Client: The target is the putative Se/S carrier protein-like domain-containing protein from Halanaerobiales: MFEEEYKLIVFDSTHHSLTAEDILKDAGYKIMMVPVLPEISADCGIAIKLEKQVKTTKLLGKLNKKGIELAGLYQVLVEKKEKKIKRLD

The starting antibody Fv, with each chain numbered sequentially, is: VH: QVQLVQSGAEVKKPGASVKVSCKASGYNFLLYFIHWVRQAPGQGLEWMGRIYPDPSETKYAPRLQDRVTMTRDTSTSTVYMELSSLRSEDTAVYYCARLRNGHREDYWGQGTTVTVSS VL: DVVMTQSPLSLPVTLGQPASISCKSSQSLDDRNGYTVLHWFQQRPGQSPRRLIYKISNRASGVPDRFSGSGSGTDFTLKISRVEAEDVGVYYCMQSDLLTYTFGQGTRLEIK

Predicted complex (target, then binder):
Amino acid sequence: MFEEEYKLIVFDSTHHSLTAEDILKDAGYKIMMVPVLPEISADCGIAIKLEKQVKTTKLLGKLNKKGIELAGLYQVLVEKKEKKIKRLD
Amino acid sequence: QVQLVQSGAEVKKPGASVKVSCKASGYNFLLYFIHWVRQAPGQGLEWMGRIYPDPSETKYAPRLQDRVTMTRDTSTSTVYMELSSLRSEDTAVYYCARLRNGHREDYWGQGTTVTVSS
Amino acid sequence: DVVMTQSPLSLPVTLGQPASISCKSSQSLDDRNGYTVLHWFQQRPGQSPRRLIYKISNRASGVPDRFSGSGSGTDFTLKISRVEAEDVGVYYCMQSDLLTYTFGQGTRLEIK
């Protein structure tokens, strides 16, 4: 049983993350901008956090039409202050 | 792990069509573009177009847009490239590739030789 | 339409010596969106192409540090600090704009 489960979209630049934020918010998605987890990248960056039930194929289709590609898609499971990270892409 | 495996070599006459397949495995097929690139004998690389699997979205090189069609079958994780009204100049090795702008890895199929001869 | 022009088209090099390949685009590739998107590919004889450098100066996986890329605007350069026998092949720059790609005509590197 997990205290929290969410999806995390990582992009290859801050600009892509910010542009993705604008596109997704305009499309009505509930998203949050968060730091990229250290376990995913040693480089600082911004990722998009999504609730686990959000269908990512259609969301990413909107971004891809604008030339914004994901760098990675992850499932994050949080339990007792520990994070388990699974790559979904 | 990621693999792109293409269909076998083809010999065609001018005016015919060819359909090359590219089966993807080892990753989530629905999340990535597949690009097609061809190379005539002794020549450089020419980008032909790309397809996003779901929803299906294509973009073609302007020089080829009247003759090329890209499709996919999401149930088999396979993309297809069809080139119609073949000419001798279409003789080439055709590659599918998963290419990304901001990433250190790319994946290419083994290539499919298409020979157009009278 | 963007045109990518490489020079030289043929580059004979002595083993252990440096090599430099130029790529020029017909329009600026400076991209405020973070899509400044000049890549380099290597194609060894009889093989599929492989990514060498992405986003101007970042080495792809498994690429030795003797390869480096630089440039901005319309002018880009691939350098090999010390050419080895395994570097024989054709090198392509490639521009990406909204994931539409344009290759340069290629530079054939040979050991003389």
């Amino acid at each position: 049983m997990f205290e929290e489960e969410y999806k995390l979209i990582v992009f290859d630049s801050t600009h892509h993350s910010l542009t993705a934020e604008d596109i997704l918010k305009d499309a009505g998605y509930k998203i949050m901008m968060v730091p990229v987890l250290p376990e995913i990248s040693a480089d600082c960056g911004i990722a998009i956090k999504l609730e686990k039930q959000v269908k990512t194929t259609k969301l990413l289709g909107k971004l891809n039409k604008k030339g914004i590609e994901l760098a990675g898609l992850y499932q994050v499971l949080v339990e007792k202050k520990e994070k388990k990270i699974k790559r979904l892409d | 792990q990621v693999q792109l495996v293409q269909s076998g070599a083809e010999v065609k006459k001018p005016g015919a069509s060819v359909k090359v397949s590219c089966k993807a495995s080892g990753y989530n097929f629905l999340l990535y573009f597949i690009h097609w690139v061809r190379q005539a004998p002794g020549q450089g690389l020419e980008w032909m177009g790309r397809i996003y699997p779901d929803p299906s979205e294509t973009k073609y090189a302007p020089r080829l847009q009247d003759r090329v069609t890209m499709t996919r079958d999401t149930s088999t994780s396979t993309v297809y490239m069809e080139l119609s009204s073949l000419r001798s100049e279409d003789t080439a090795v055709y590659y599918c590739a998963r290419l990304r702008n901001g990433h250190r890895e790319d994946y290419w199929g083994q290539g499919t030789t298409v020979t157009v001869s009278s | 339409d963007v045109v990518m022009t490489q020079s030289p088209l043929s580059l004979p090099v002595t083993l252990g010596q440096p090599a430099s390949i130029s790529c020029k685009s017909s329009q600026s590739l400076d991209d405020r969106n973070g899509y400044t998107v000049l890549h380099w590919f290597q194609q060894r004889p009889g093989q599929s192409p492989r990514r060498l450098i992405y986003k101007i100066s970042n080495r792809a996986s498994g690429v030795p540090d003797r390869f480096s890329g630089s440039g901005s605007g319309t002018d880009f350069t691939l350098k090999i600090s010390r050419v080895e026998a395994e570097d024989v092949g054709v090198y392509y720059c490639m521009q990406s704009d909204l994931l539409t790609y344009t290759f340069g005509q290629g530079t054939r590197l040979e050991i003389k």

Consultant: All the structures and binding outcomes here are predictions, with no measurements behind them.

Client: The first round is light L99Y, where leucine rests against target E69. Does this variant outperform our baseline, the starting design?

Consultant: No, it is predicted to underperform. No reliable pose emerges, so it is only a guess that tyrosine is too bulky here.

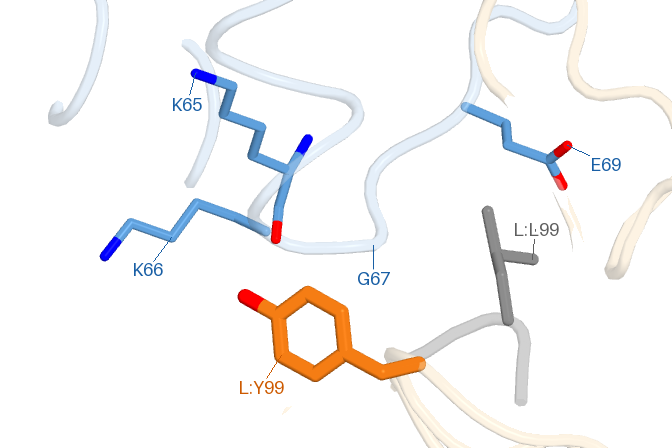
Light L99Y overlaid on the baseline pose near target G67 and E69, with the old side chain gray, the new one orange and target residues blue. Dashes in these pictures mark polar contacts in a single prediction; the text counts only contacts that most of the models share.

Client: Heavy R100 hydrogen-bonds to the backbone of target L70 but lies near the like-charged target R87. Does R100L hurt binding?

Consultant: Yes, it hurts predicted binding, and the pose becomes uncertain. Arginine's long, polar side chain may be worth more than relief from the repulsion.

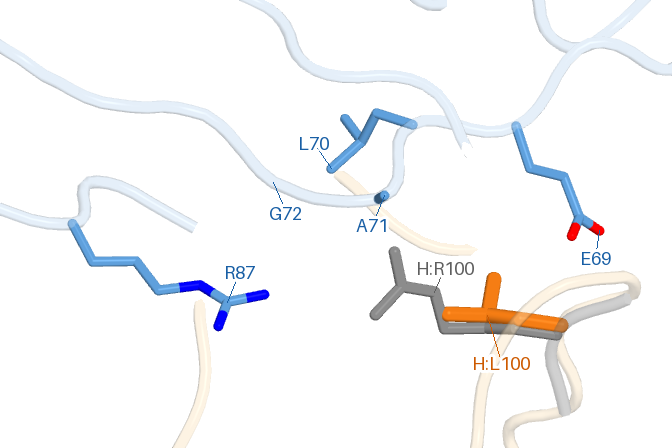
Heavy R100L with target E69, L70 and R87.

Client: Light Y35 lies against target G67 and I68. Does Y35N compromise binding?

Consultant: No, it is expected to match the baseline, which stays unchanged. Asparagine only grazes target H16, suggesting that the ring's packing is dispensable.

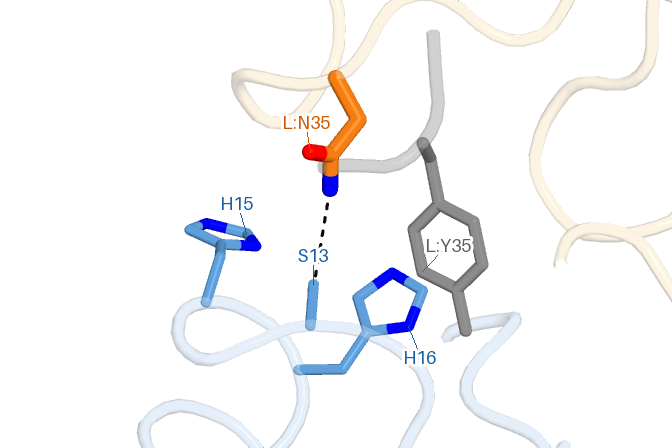
Light Y35N near target H15 and H16, with the baseline overlaid on the new pose.

Client: Heavy Y52, in CDR-H2, contacts target G61 and N64 and hydrogen-bonds to the latter. Does Y52I outperform the baseline?

Consultant: No, its predicted binding is far worse, with no dependable pose. Isoleucine lacks both the flat ring and the hydroxyl, which probably fit this target helix together.

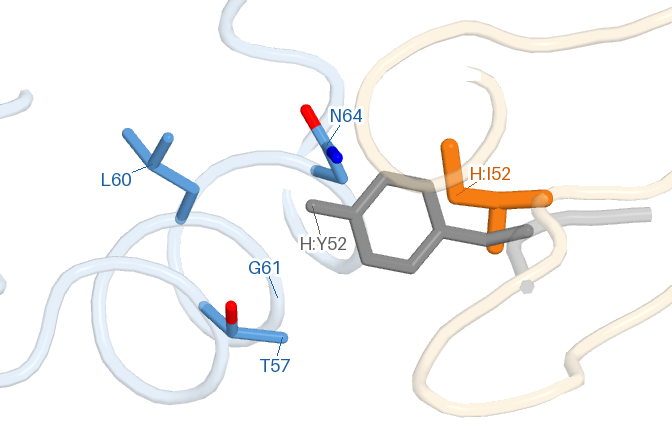
Heavy Y52I with target G61 and N64.

Client: Does heavy Y52L, at that same contact, hurt binding?

Consultant: Yes, modelled binding suffers, though less than with isoleucine. The pose is again unresolved, but hydrophobic bulk alone seems a poor substitute for tyrosine.

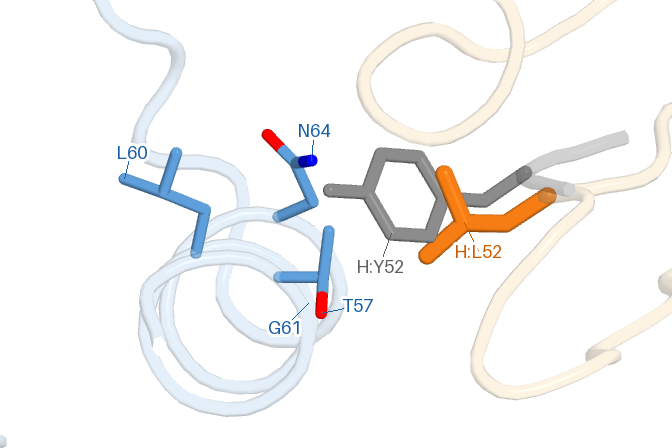
Heavy Y52L with target G61 and N64.

Client: Next, heavy L31I comes with light Y35N. The leucine touches target T57 and D89, the tyrosine target G67 and I68. Does the pair compromise binding?

Consultant: No, it is a predicted improvement, and both replacements enter the baseline. Heavy I31 keeps leucine's contacts and adds target L60. Light N35 has no stable contact, and light N33 loses a backbone hydrogen bond to target H15. Since Y35N alone is neutral, the gain probably comes from isoleucine's branching fitting against the helix, though the two could cooperate.

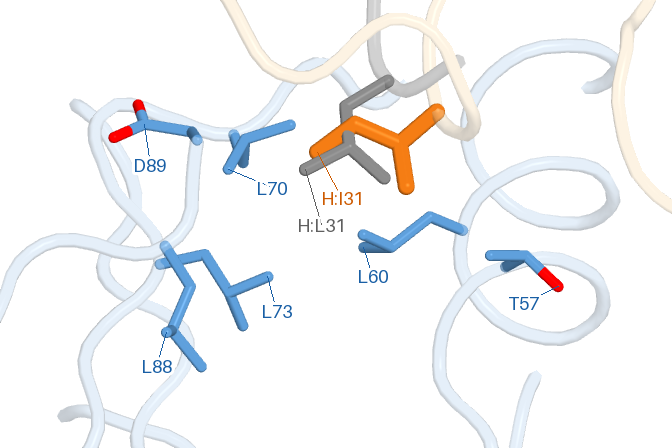
Heavy L31I with target T57, L60 and D89.

Client: Heavy Y52 now rests on target G61 and hydrogen-bonds to the target backbone at T57 and G61, while light K55 has no lasting contact. Does heavy Y52H with light K55T outperform the baseline?

Consultant: No, it is computed to underperform. The pose shifts: heavy H52 meets target K65, heavy R100 nears target R87 again, and light T55 stays unengaged. Losing tyrosine is the likelier cause, though neither replacement is isolated.

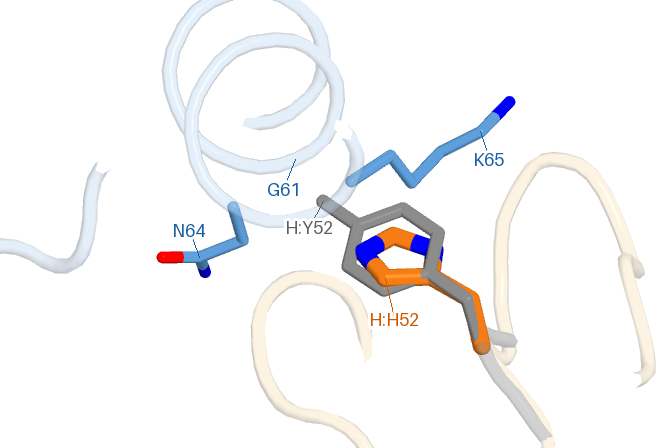
Heavy Y52H near target G61, N64 and K65, with the baseline overlaid on the new pose.

Client: Does heavy Y52T, replacing that same tyrosine beside target G61, hurt binding?

Consultant: Yes, predicted binding falls sharply, and no trustworthy pose remains. Threonine has a hydroxyl, but presumably lacks the ring's reach and packing surface.

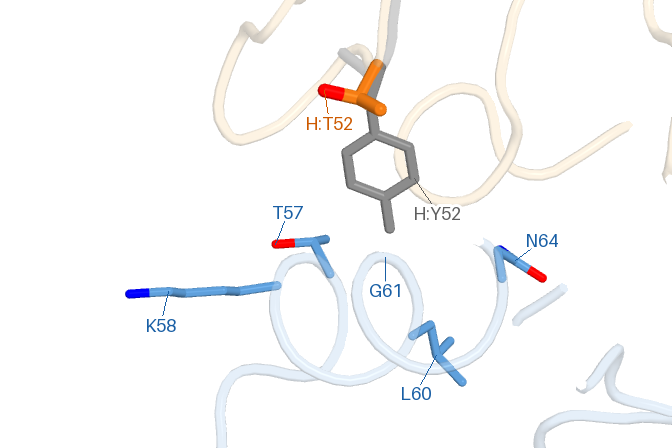
Heavy Y52T overlaid on the baseline pose near target T57, G61 and N64.

Client: Heavy R100 still bonds to the backbone of target L70. Does R100K compromise binding?

Consultant: Yes, it compromises predicted binding. Lysine keeps both the charge and that hydrogen bond, so the contacts don't explain the loss. Arginine's broad, flat guanidinium group may offer better geometry.

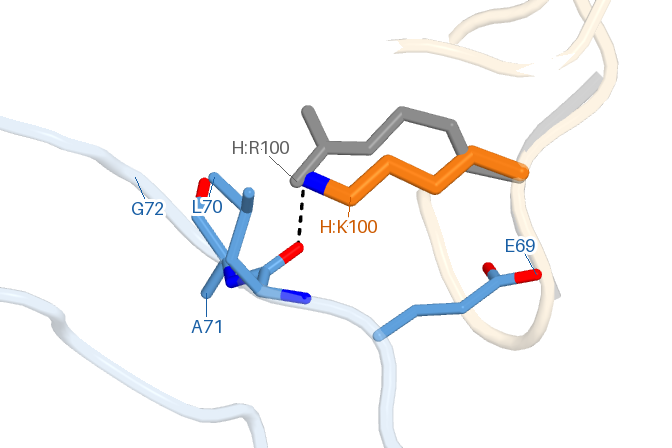
Heavy R100K near target L70, with the baseline overlaid on the new pose.

Client: Heavy D54 forms a salt bridge with target K55 and meets target T57 through packing and a backbone hydrogen bond. Heavy P55 leans on target K58. Does D54N with P55F outperform the baseline?

Consultant: No, it is predicted to underperform badly, with no reliable pose. Removing a negative charge beside lysines could be costly, as could trading rigid proline for a large aromatic ring; their effects can't be separated.

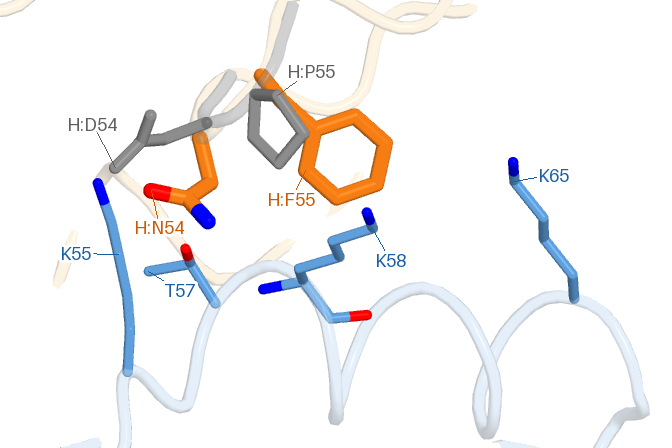
Heavy D54N and P55F overlaid on the baseline pose near target K55, T57 and K58.

Client: Light L98, in CDR-L3, has no consistent contact with the target. Does L98N hurt binding?

Consultant: No, it helps predicted binding and joins the baseline. Asparagine has no consistent partner either, so the contacts leave this gain unexplained.

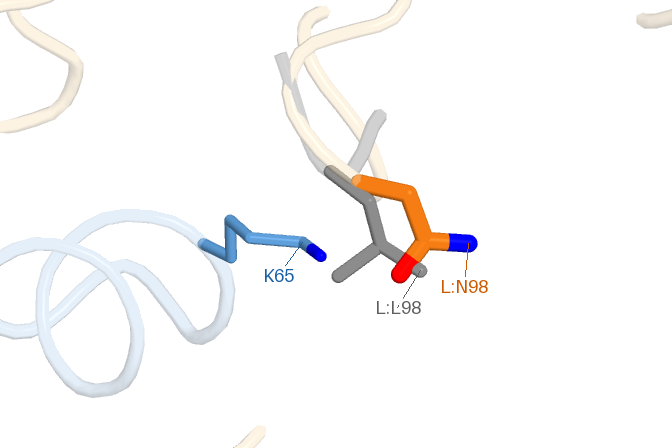
Light L98N with target K65.

Client: Heavy N101 makes a backbone hydrogen bond to target E69, while light Y101 has no regular partner there. Does heavy N101W with light Y101I compromise binding?

Consultant: No, computed binding matches the baseline, and neither is kept. Tryptophan retains the bond, plausibly because it needs no particular side chain, and also lies against target E69. Light I101 remains unengaged.

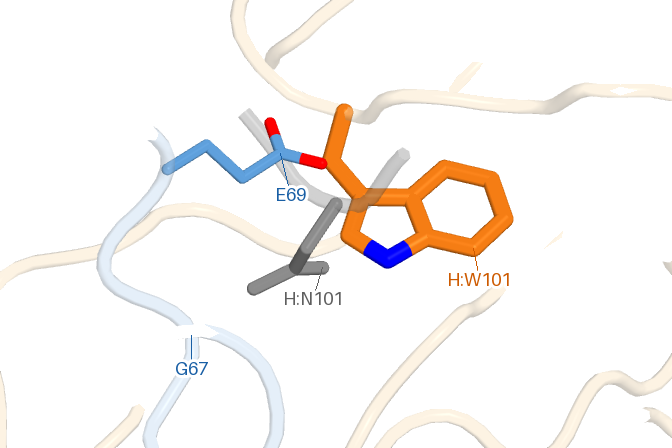
Heavy N101W with target G67 and E69.

Client: Heavy L30 sits against target T57. Does L30G outperform the baseline?

Consultant: No, it is expected to bind less well. Glycine scarcely reaches target T57, so lost packing, perhaps with a looser loop, is the likely cost.

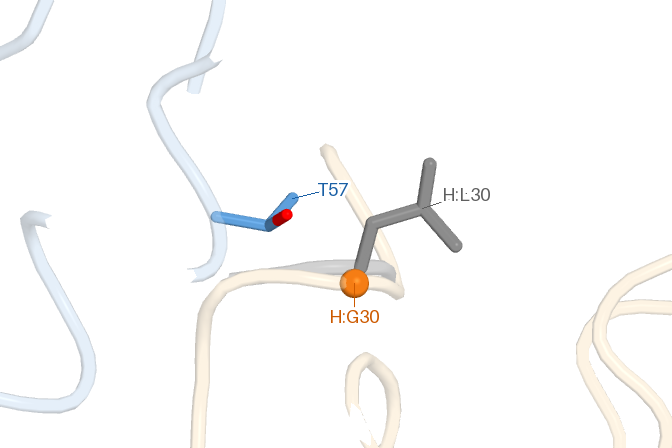
Heavy L30G with target T57.

Client: Heavy P55 touches target K58. Does P55D hurt binding?

Consultant: No, modelled binding improves, and this becomes the baseline. Aspartate forms a salt bridge with target K65. Heavy I31 and Y52 gain hydrogen bonds to target N64, while heavy Y52 leaves target T57 and heavy N28 loses its bond to target L88. Another negative charge probably suits this lysine-rich helix.

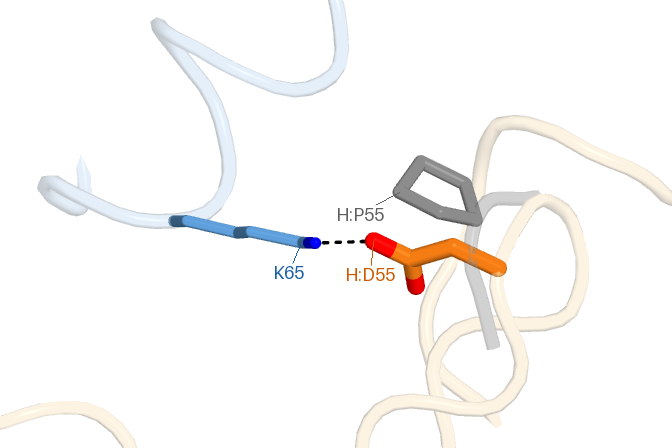
Heavy P55D near target K65, with the previous baseline overlaid on the new pose.

Client: Heavy D54 now contacts target T57 and K58, forming a salt bridge with the lysine. Does D54Y compromise binding?

Consultant: Yes, predicted binding is weaker. Tyrosine touches both residues but cannot make the salt bridge, which suggests that charge matters here beyond packing.

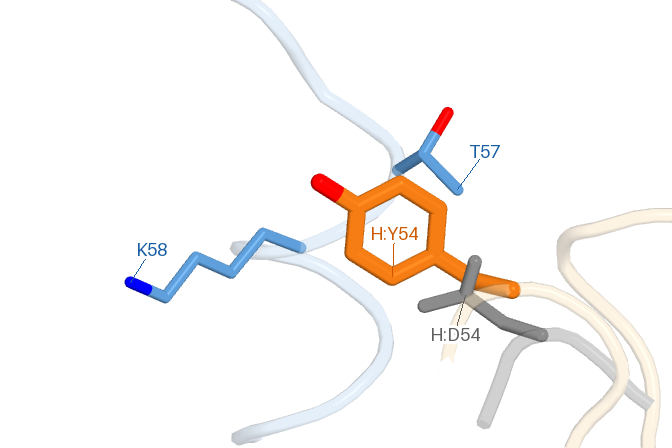
Heavy D54Y with target T57 and K58.

Client: Heavy I31 nestles among target T57, L60 and D89, with a backbone hydrogen bond to target N64. Does I31K outperform the baseline?

Consultant: No, it is computed to bind far worse, and its pose is uncertain. Despite the acidic target D89 nearby, burying a charge beside target L60 is probably expensive.

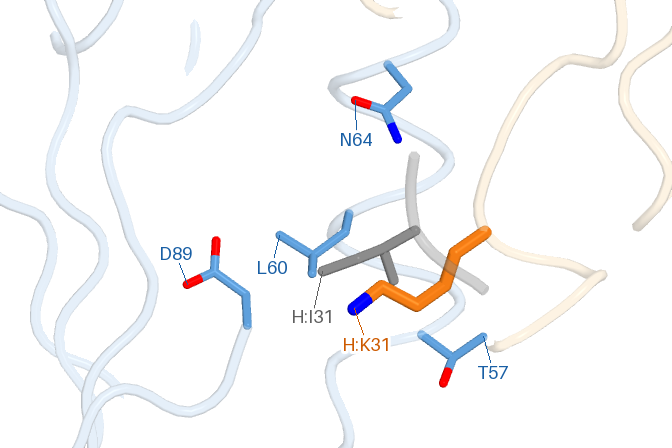
Heavy I31K with target T57, L60 and D89.

Client: Does heavy R100W, replacing the arginine bonded to target L70's backbone, hurt binding?

Consultant: Yes, it hurts predicted binding. Tryptophan rests on target E69 without that bond. Heavy R104 gains a salt bridge with target D89 but approaches the positive target R87. These contacts apparently cannot replace arginine's polar fit.

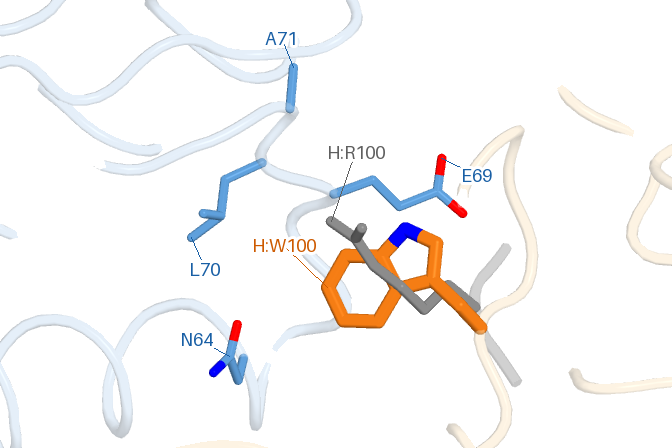
Heavy R100W with target E69 and L70.

Client: Heavy D55 pairs with target K65, while light G34 has no stable contact. Does heavy D55Q with light G34Q compromise binding?

Consultant: Yes, the predicted loss is large. Heavy Q55 only brushes target K58 and K65, and light Q34 meets target H15. Heavy F33 and Y52 also lose their packing against target K65, as does heavy D54 against target K58. The missing salt bridge is a plausible cause, but replacing glycine may contribute.

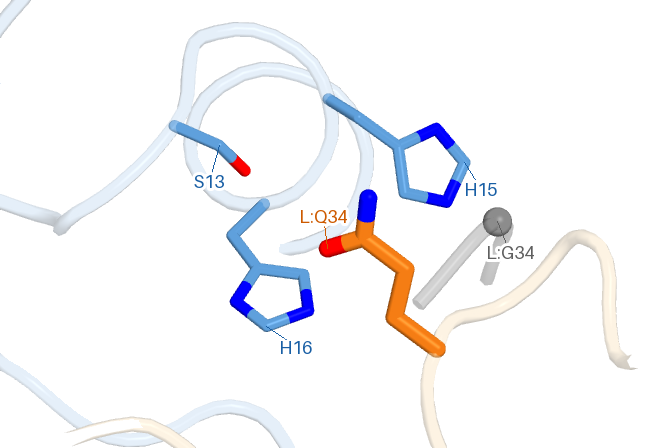
Light G34Q near target H15 and H16, with the baseline overlaid on the new pose.

Client: Which design ranks highest overall?

Consultant: The one carrying heavy L31I and P55D with light Y35N and L98N. It is predicted to bind far better than the start, with a confidently modelled interface. Its sequence is: VH: QVQLVQSGAEVKKPGASVKVSCKASGYNFLIYFIHWVRQAPGQGLEWMGRIYPDDSETKYAPRLQDRVTMTRDTSTSTVYMELSSLRSEDTAVYYCARLRNGHREDYWGQGTTVTVSS VL: DVVMTQSPLSLPVTLGQPASISCKSSQSLDDRNGNTVLHWFQQRPGQSPRRLIYKISNRASGVPDRFSGSGSGTDFTLKISRVEAEDVGVYYCMQSDNLTYTFGQGTRLEIK

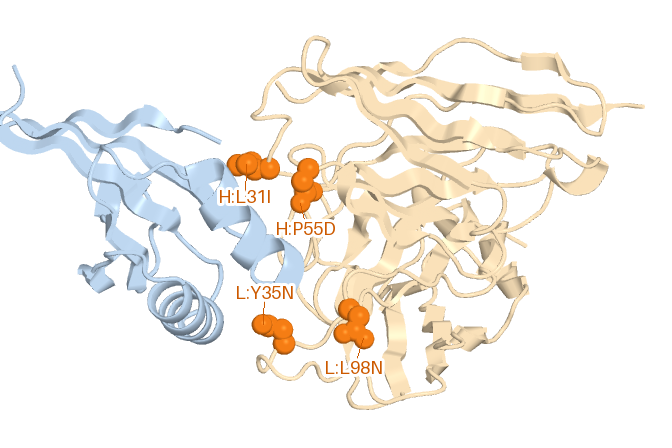
The final complex, with the target pale blue, the binder pale orange and side chains that differ from the start as orange spheres.

Client: What does this target want from a binder?

Consultant: The predictions favor an interface carried mainly by the heavy chain. Hydrophobic heavy L30 and I31 cover target T57, with the isoleucine reaching target L60. Heavy Y52 supplies a ring and a hydroxyl against target G61 and N64. Acidic heavy D54 pairs with target K58, and heavy D55 and E57 with target K65. Heavy R100 bonds to the backbone of target L70, while heavy N28 and Y32, never varied here, hold target D89.

On the light chain, they favor asparagine over leucine at 98 and leucine over tyrosine at 99, and tolerate asparagine at 35. On the heavy chain, they argue against glycine at 30, lysine at 31, removing the negative charges at 54 and 55, and replacing Y52 or R100, even when the swap looks as mild as arginine to lysine.